# Fitting a minibinder to the strands and loops of a DNA repair methyltransferase

A surface that mixes oily and charged groups poses an awkward chemical problem. A binder gains by covering nonpolar side chains, but any polar group buried alongside them loses its water and needs a new partner. The site studied here, on methylated-DNA--protein-cysteine methyltransferase from Pseudomonadota, was such a surface, with phenylalanines and acidic residues spread across strands and loops.

The target sequence was: MPALSMHSPVGDLTLFAEDDAIVALEWGWGSFQDPSPLLLRAKAALDAYFDEDAPLPDDLPLNPHGTAYRQKVWAALRQIPLGETRSYAEIAAVAGGSARAVGGANAANPIPILIPCHRVLGSSGMGGYSGGDGLATKRILLDLEQRIRAR

The starting design, a 68-residue minibinder, was: MSLKLKKITASTTNDPDIKPYKFEFENGSVVWIPYNVKTGEAQYLWQGDFSDEDKAEVEREFRKYLKQ

A model of the two together, with the target as the first chain:
Amino acid sequence: MPALSMHSPVGDLTLFAEDDAIVALEWGWGSFQDPSPLLLRAKAALDAYFDEDAPLPDDLPLNPHGTAYRQKVWAALRQIPLGETRSYAEIAAVAGGSARAVGGANAANPIPILIPCHRVLGSSGMGGYSGGDGLATKRILLDLEQRIRAR
Amino acid sequence: MSLKLKKITASTTNDPDIKPYKFEFENGSVVWIPYNVKTGEAQYLWQGDFSDEDKAEVEREFRKYLKQ
């Protein structure tokens, strides 16, 4: 099982892969390191995103595991362009279910940042964020993406 | 447990002390369990629809699996 930890402005991150696809991004430094060419490429892309204001590539192979419904939600999240946002209700219109069900799927996202659950907002504000330092991390990611889009 | 277990697999890493296990469930939920064979510590990477009760039962079932 490939695994690679990295430092970032939002804290330490650990990437996991299986069968040449990224399956998880965890918060914190991992218990083991087993880098692969895919994870080294993903780290390089994340380094450029954080340090160089570069857009994330859309061709990293991701394989998030979950229910069929949750996979529909995560696929809809991946269609949100960098620097744009959607409401929970707008994602529900694409993926099905309710805004609340989208919120549950968003919180269960196994590959945060690369599957952009931070790009989904509540009707009257930021909504929630369960990764990193919560809403502080969500704000950092959104502000960074505004800078990338403005270039 | 409301989740129905489909498959258990084991893999390897470049660290001989770490043996990752994968529990796959019929509903598409997965947990990867990097297990340290020297320390007995397990990490649980939950991916899917797991209640706190489901998580507790999976942890117990994993420990039973290791003892066979």

All structures were models, and computation rather than experiment decided whether a replacement strengthened, weakened or maintained binding. Each mutant was built on the working design, the best found up to that point, and compared with it.

## S11P

Relative to the starting design, S11P was predicted to weaken binding. The binder's S11, in a loop, had only grazed target M1, and proline made no lasting contact. Nearby, binder T13 lost its contacts with target F32 and D34. Proline restricts the backbone, so it may have bent the loop away from a useful shape.

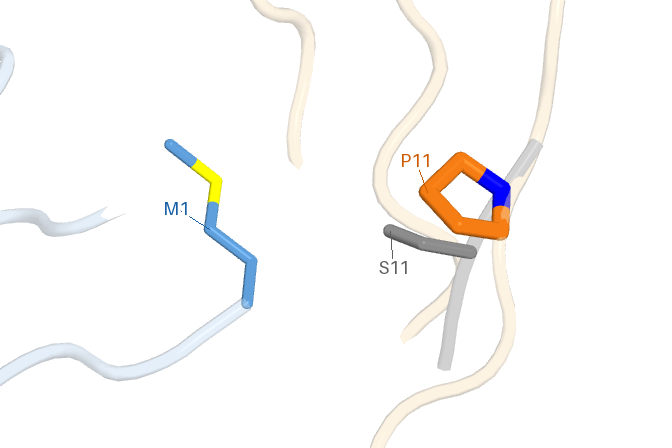
S11P beside target M1, with the old side chain in gray, the new one in orange and target residues in blue. Here and below, any dashes link polar atoms that lie close in one sampled model; the text goes by what most predictions agree on, which may be fewer bonds.

## P34F

P34F probably made a better binder. On the binder's third strand, proline had touched only target F32, whereas phenylalanine also reached M1 and F16. Binder Q47 lost contact with target H65, but a large aromatic ring plausibly more than compensated by bridging these nonpolar side chains. This mutant became the working design.

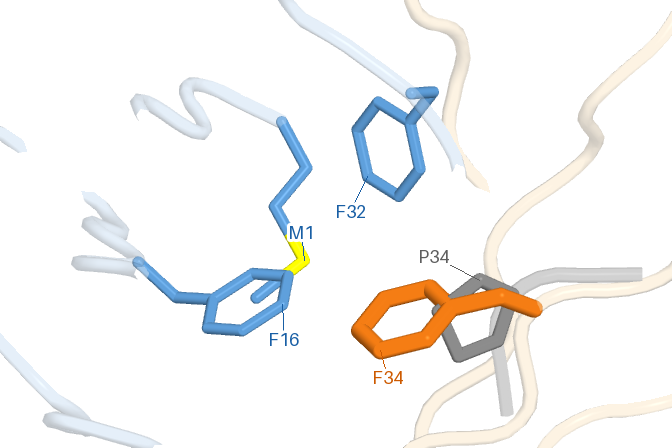
P34F with target M1, F16 and F32.

## T13Y

For binding to the target, T13Y was predicted to be very harmful. The binder's loop threonine had rested against target F32 and D34, but with tyrosine no reliable bound arrangement emerged. The larger ring may have been hard to accommodate, although such an uncertain model could not establish the cause. T13 was kept.

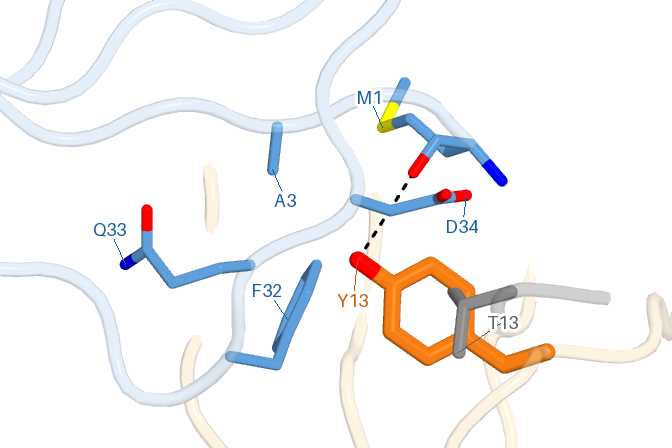
T13Y with target M1, A3, F32, Q33 and D34.

## T13F

With T13F, predicted binding fell far below that of the working design. Threonine's contacts with target F32 and D34 again gave way to an uncertain placement of the binder. Phenylalanine lacks tyrosine's hydroxyl, so the ring they share was the likelier source of trouble.

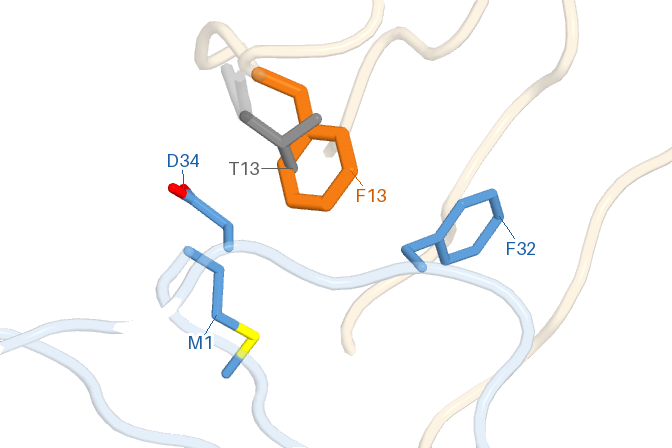
T13F with target M1, F32 and D34.

## L45F

L45F probably gave a much worse binder. On the fourth strand, both leucine and phenylalanine lay against target F16 and E26. The mutant even gained a hydrogen bond from binder N14 to the backbone of target Q33, and binder Q47 regained target H65. These contacts did not explain the decline, and L45 stayed.

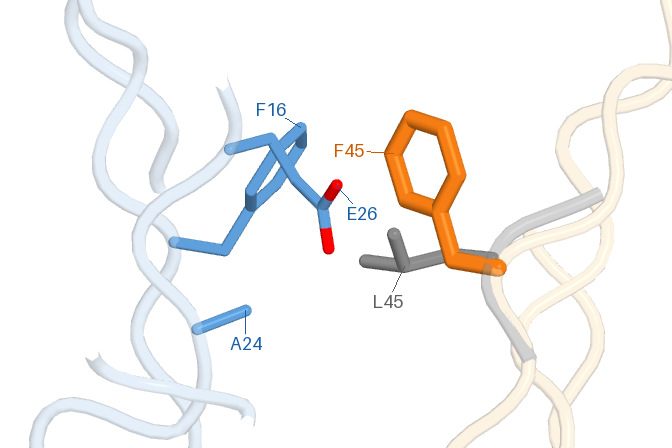
L45F with target F16, A24 and E26.

## K22H

In the prediction, K22H was severely detrimental to binding. The binder's K22, on the second strand, had lain against target E18 and formed a salt bridge with it. Histidine scarcely reached that glutamate. Being shorter and mostly uncharged at neutral pH, it was presumably a poor substitute in the ion pair.

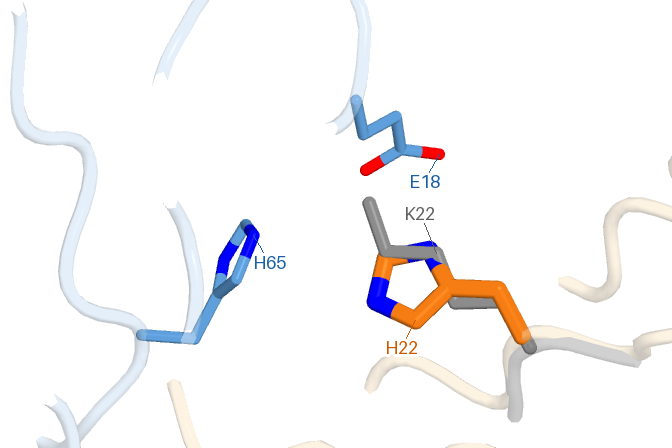
K22H with target E18 and H65.

## Q47L

Against the working design, Q47L left predicted binding about the same. This fourth-strand glutamine had hydrogen-bonded to the backbone of target V23 and touched P110, while leucine leaned on V23 and H65.

Elsewhere, binder T12 and P20 lost their interactions with target M1 while binder L45 gained one, and binder N14 moved its hydrogen bond from target D34 to Q33. Gains and losses apparently balanced, and the replacement was not adopted at this point.

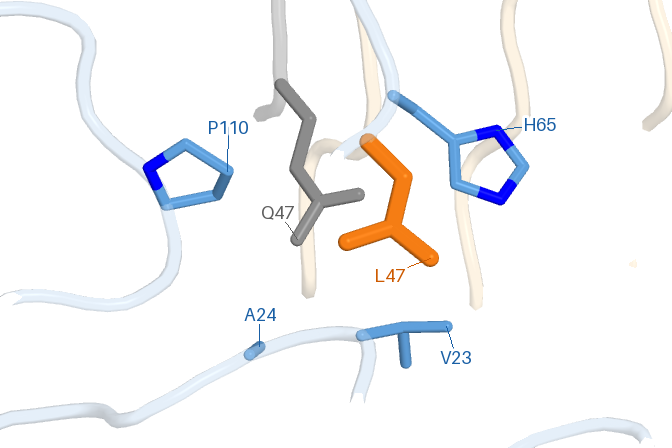
Q47L with target V23, A24, H65 and P110.

## Q43F

Q43F was likely a worse binder. The glutamine, also on the fourth strand, had made a hydrogen bond to target S31. Phenylalanine could not supply that bond and found no stable contact in its place. An amide seemed better suited to facing the serine, and Q43 remained.

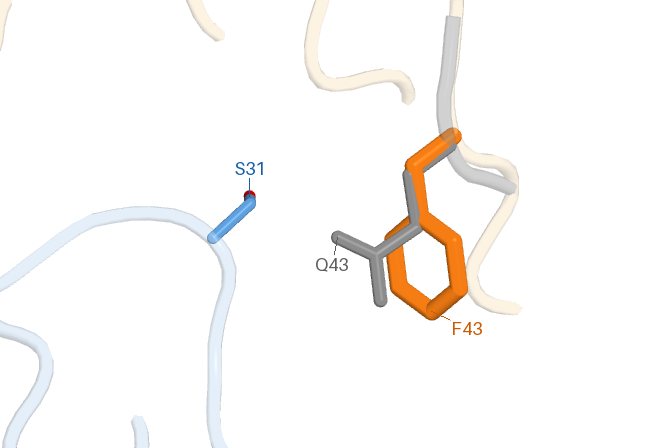
Q43F beside target S31.

## F34Q

For target binding, F34Q carried a large predicted penalty. Of the target residues M1, F16 and F32 covered by the binder's phenylalanine, glutamine kept only F32. Binder Q43 also lost its hydrogen bond to target S31. Like the original proline, glutamine left M1 and F16 untouched, which supported the idea that spanning this nonpolar patch mattered.

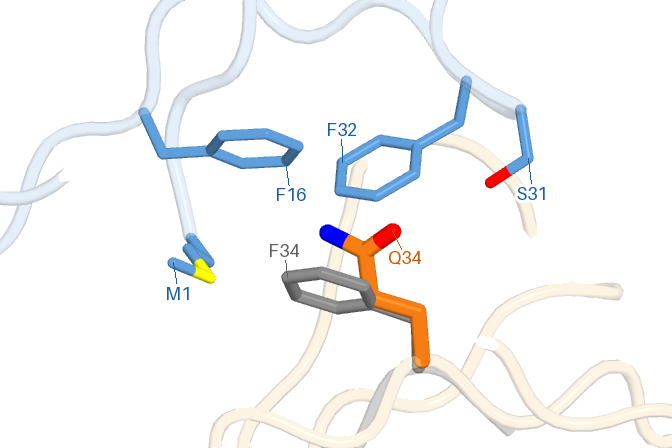
F34Q with target M1, F16, S31 and F32.

## D52P

After D52P, predicted binding was essentially unchanged. This position lay in the binder's helix, and neither aspartate nor proline had a persistent contact with the target. Proline is often tolerated near the start of a helix, which may explain its lack of effect here. The working design retained D52.

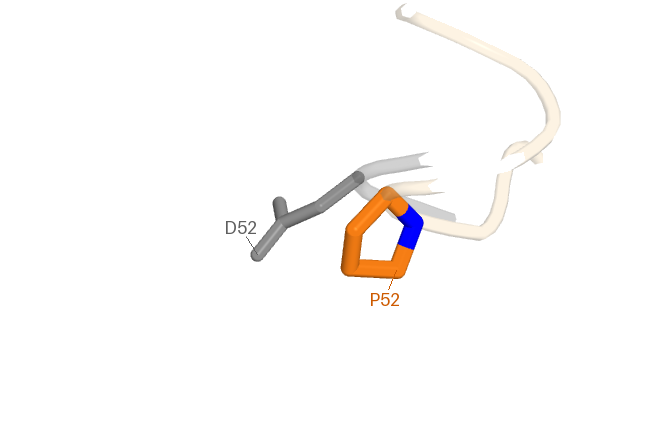
D52P, with no target residue close enough to be drawn.

## W32V

W32V probably produced a far poorer binder. The binder's tryptophan, on the third strand, had spread across target M1, E18 and V23. With valine, the complex could not be modelled with confidence. Although valine suits a strand, it was presumably too small to replace that broad contact surface.

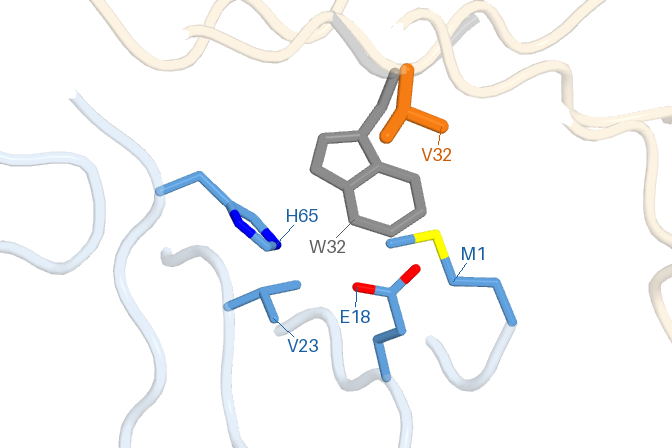
W32V with target M1, E18, V23 and H65.

## L45R

For binding, L45R was expected to be strongly harmful. Leucine had touched target F16 and E26, whereas arginine formed a salt bridge with E26 and gave up F16. Binder N14 also gained a hydrogen bond to the backbone of target Q33.

An exposed ion pair competes with water and need not repay lost nonpolar contact. Since phenylalanine had also fared badly despite keeping F16, leucine's size and shape may have mattered as much as its oiliness.

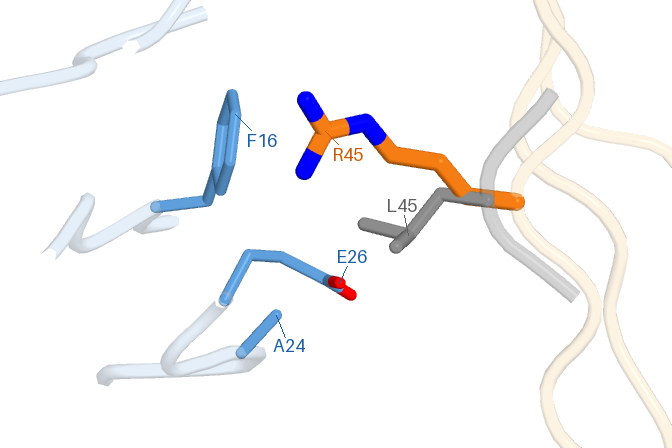
L45R with target F16, A24 and E26.

## K22R

Relative to the working design, K22R sharply reduced predicted binding. Arginine preserved the salt bridge to target E18 but not lysine's close packing against it. Binder G28 lost its backbone hydrogen bond with target G66, and binder P20 left target M1. Binder Q47 traded target P110 for H65, while binder L45 picked up target A24.

The broader guanidinium group may have disturbed the neighboring fit. Taken with histidine, this suggested that the position needed both lysine's charge and its slender shape.

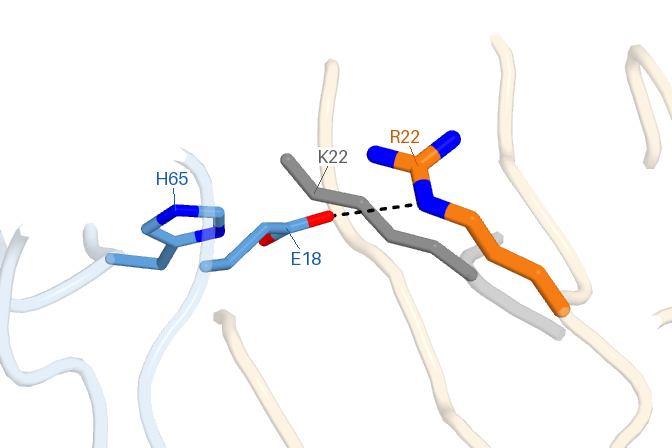
K22R with target E18 and H65.

## W32Y+Q47L+V58I

W32Y+Q47L+V58I was probably a better binder. The binder's new Y32 kept tryptophan's contacts with target M1, E18 and V23, added H65, and hydrogen-bonded to both E18 and H65. At binder position 47, leucine exchanged the V23 backbone bond and P110 contact for packing against target A24 and H65. Position 58, in the binder's helix, had no steady contact as valine or isoleucine.

Tyrosine offered an attractive explanation, with a ring for nonpolar surface and a hydroxyl for polar neighbors, and Q47L alone had been neutral. However, neither W32Y nor V58I was tested alone, so the gain belonged to the combination. All three entered the working design.

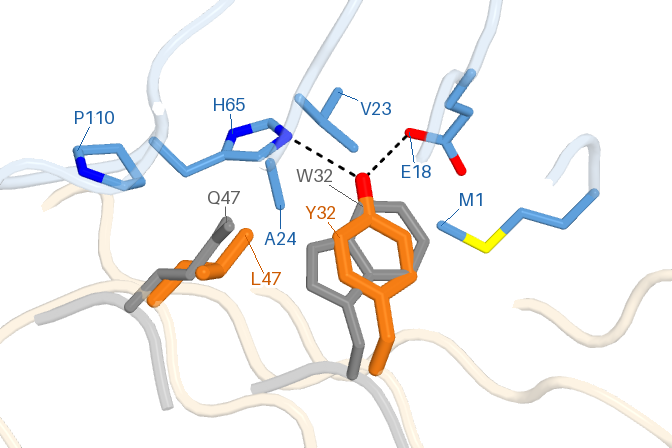
W32Y and Q47L with target M1, E18, V23, A24, H65 and P110.

## S29E

For binding to the target, S29E was predicted to be beneficial. On the third strand, serine had only brushed target G66, while the longer glutamate settled against T67. Binder L47 lost contact with target A24. Target R70 was nearby, but E29 formed no salt bridge with it, so added reach was the better-supported explanation. The replacement was carried forward.

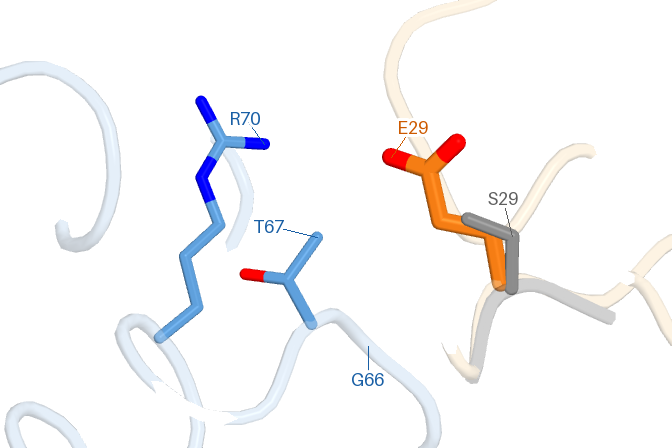
S29E with target G66, T67 and R70.

## T13F in the updated working design

Compared with the updated working design, T13F lowered predicted binding. This time the binder could be placed, and phenylalanine added target M1 and Q33 to threonine's partners, F32 and D34. Binder N14 gained a hydrogen bond to the backbone of target Q33, and binder Q43 touched target F32.

The extra contacts did not account for the decline. The penalty was milder than before, but threonine was favored in both backgrounds and was kept.

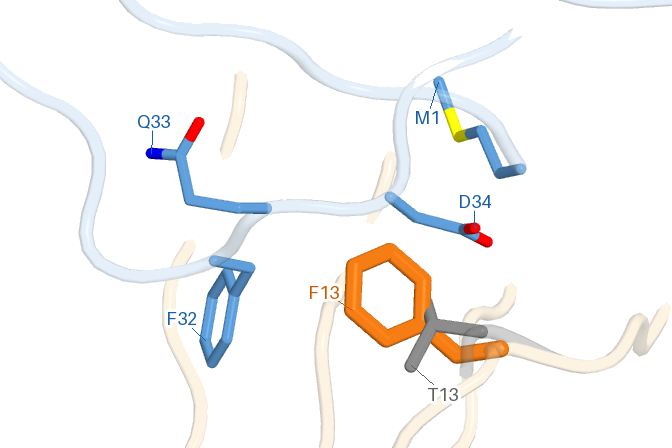
T13F with target M1, F32, Q33 and D34.

## Y32K

Y32K probably made a much weaker binder. Lysine kept contact with target M1 and formed a salt bridge with E18, but gave up tyrosine's contact with V23 and its packing and hydrogen bond with H65.

The whole binder shifted. Its T12, T13 and N14 lost interactions with target M1 and D34, while its N14 and Q43 found new ones with target Q33 and S31. As with valine, removing the aromatic ring appeared to unsettle the binder's placement.

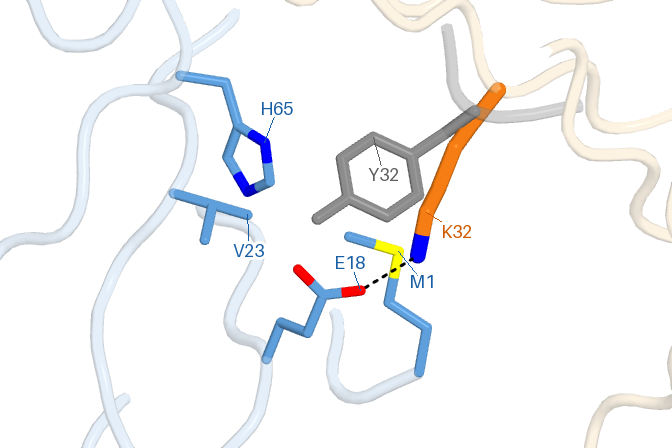
Y32K with target M1, E18, V23 and H65.

## D15N+I18R+F34I

For binding, D15N+I18R+F34I was predicted to be harmful. In the binder's loop, D15 had skimmed target F32, and asparagine skimmed D34 instead. On the second strand, arginine maintained isoleucine's contact with target F32. At binder position 34, isoleucine held target M1 and F32 but lost F16.

Binder T13 also lost target F32 and D34, and binder N14 lost its backbone hydrogen bond to D34. Losing F16 echoed F34Q, but no single replacement could be blamed, and none was kept.

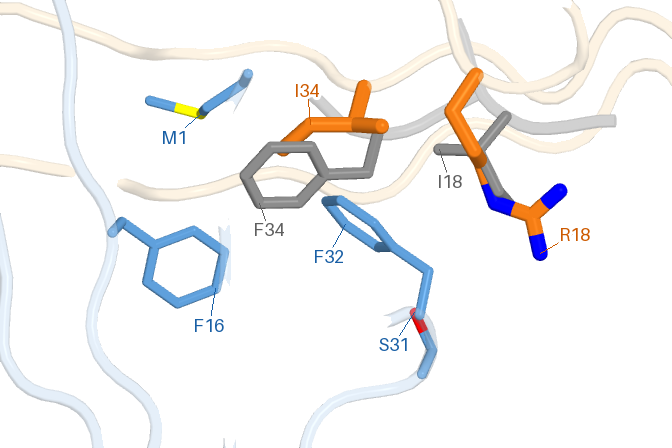
F34I and I18R with target M1, F16, S31 and F32.

## The final design

The best design overall was S29E+W32Y+P34F+Q47L+V58I, predicted to bind far better than the start, with a confidently modelled interface.

Its sequence was: MSLKLKKITASTTNDPDIKPYKFEFENGEVVYIFYNVKTGEAQYLWLGDFSDEDKAEIEREFRKYLKQ

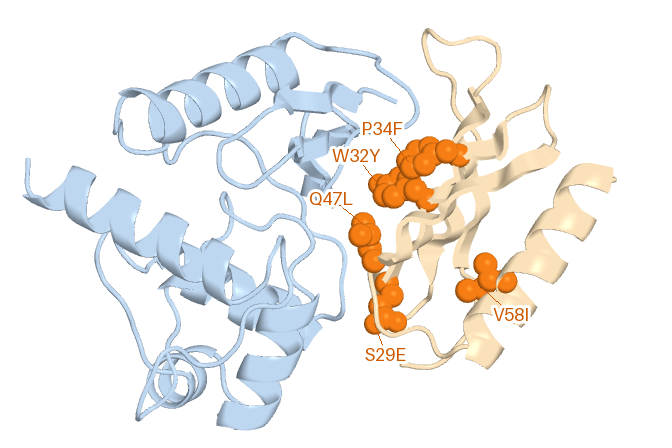
The whole final complex, with the target in pale blue, the binder in pale orange and side chains that differ from the start as orange spheres.

## What this target asked of a binder

The predictions favored aromatic side chains at two positions on the binder's third strand: phenylalanine at 34, spanning target M1, F16 and F32, and a ring at 32, where tyrosine covered target M1 and V23 and hydrogen-bonded to E18 and H65. Around them, they favored lysine at 22 for target E18, leucine at 45 for target F16 and E26, glutamine at 43 for target S31, and glutamate at 29 to reach target T67. Position 47 accepted glutamine or leucine.

The final model also held backbone hydrogen bonds from binder T12 and G28 to target M1 and G66, and a salt bridge from binder D49 to target R70, although those binder positions were never varied.

The predictions argued against proline at binder position 11, aromatic rings at 13, 43 or 45, and replacing the rings at 32 or 34 with small or polar side chains. They also disfavored giving up a close fit for a salt bridge, since arginine at 22 or 45 and lysine at 32 each made an ion pair and were still expected to bind much less well.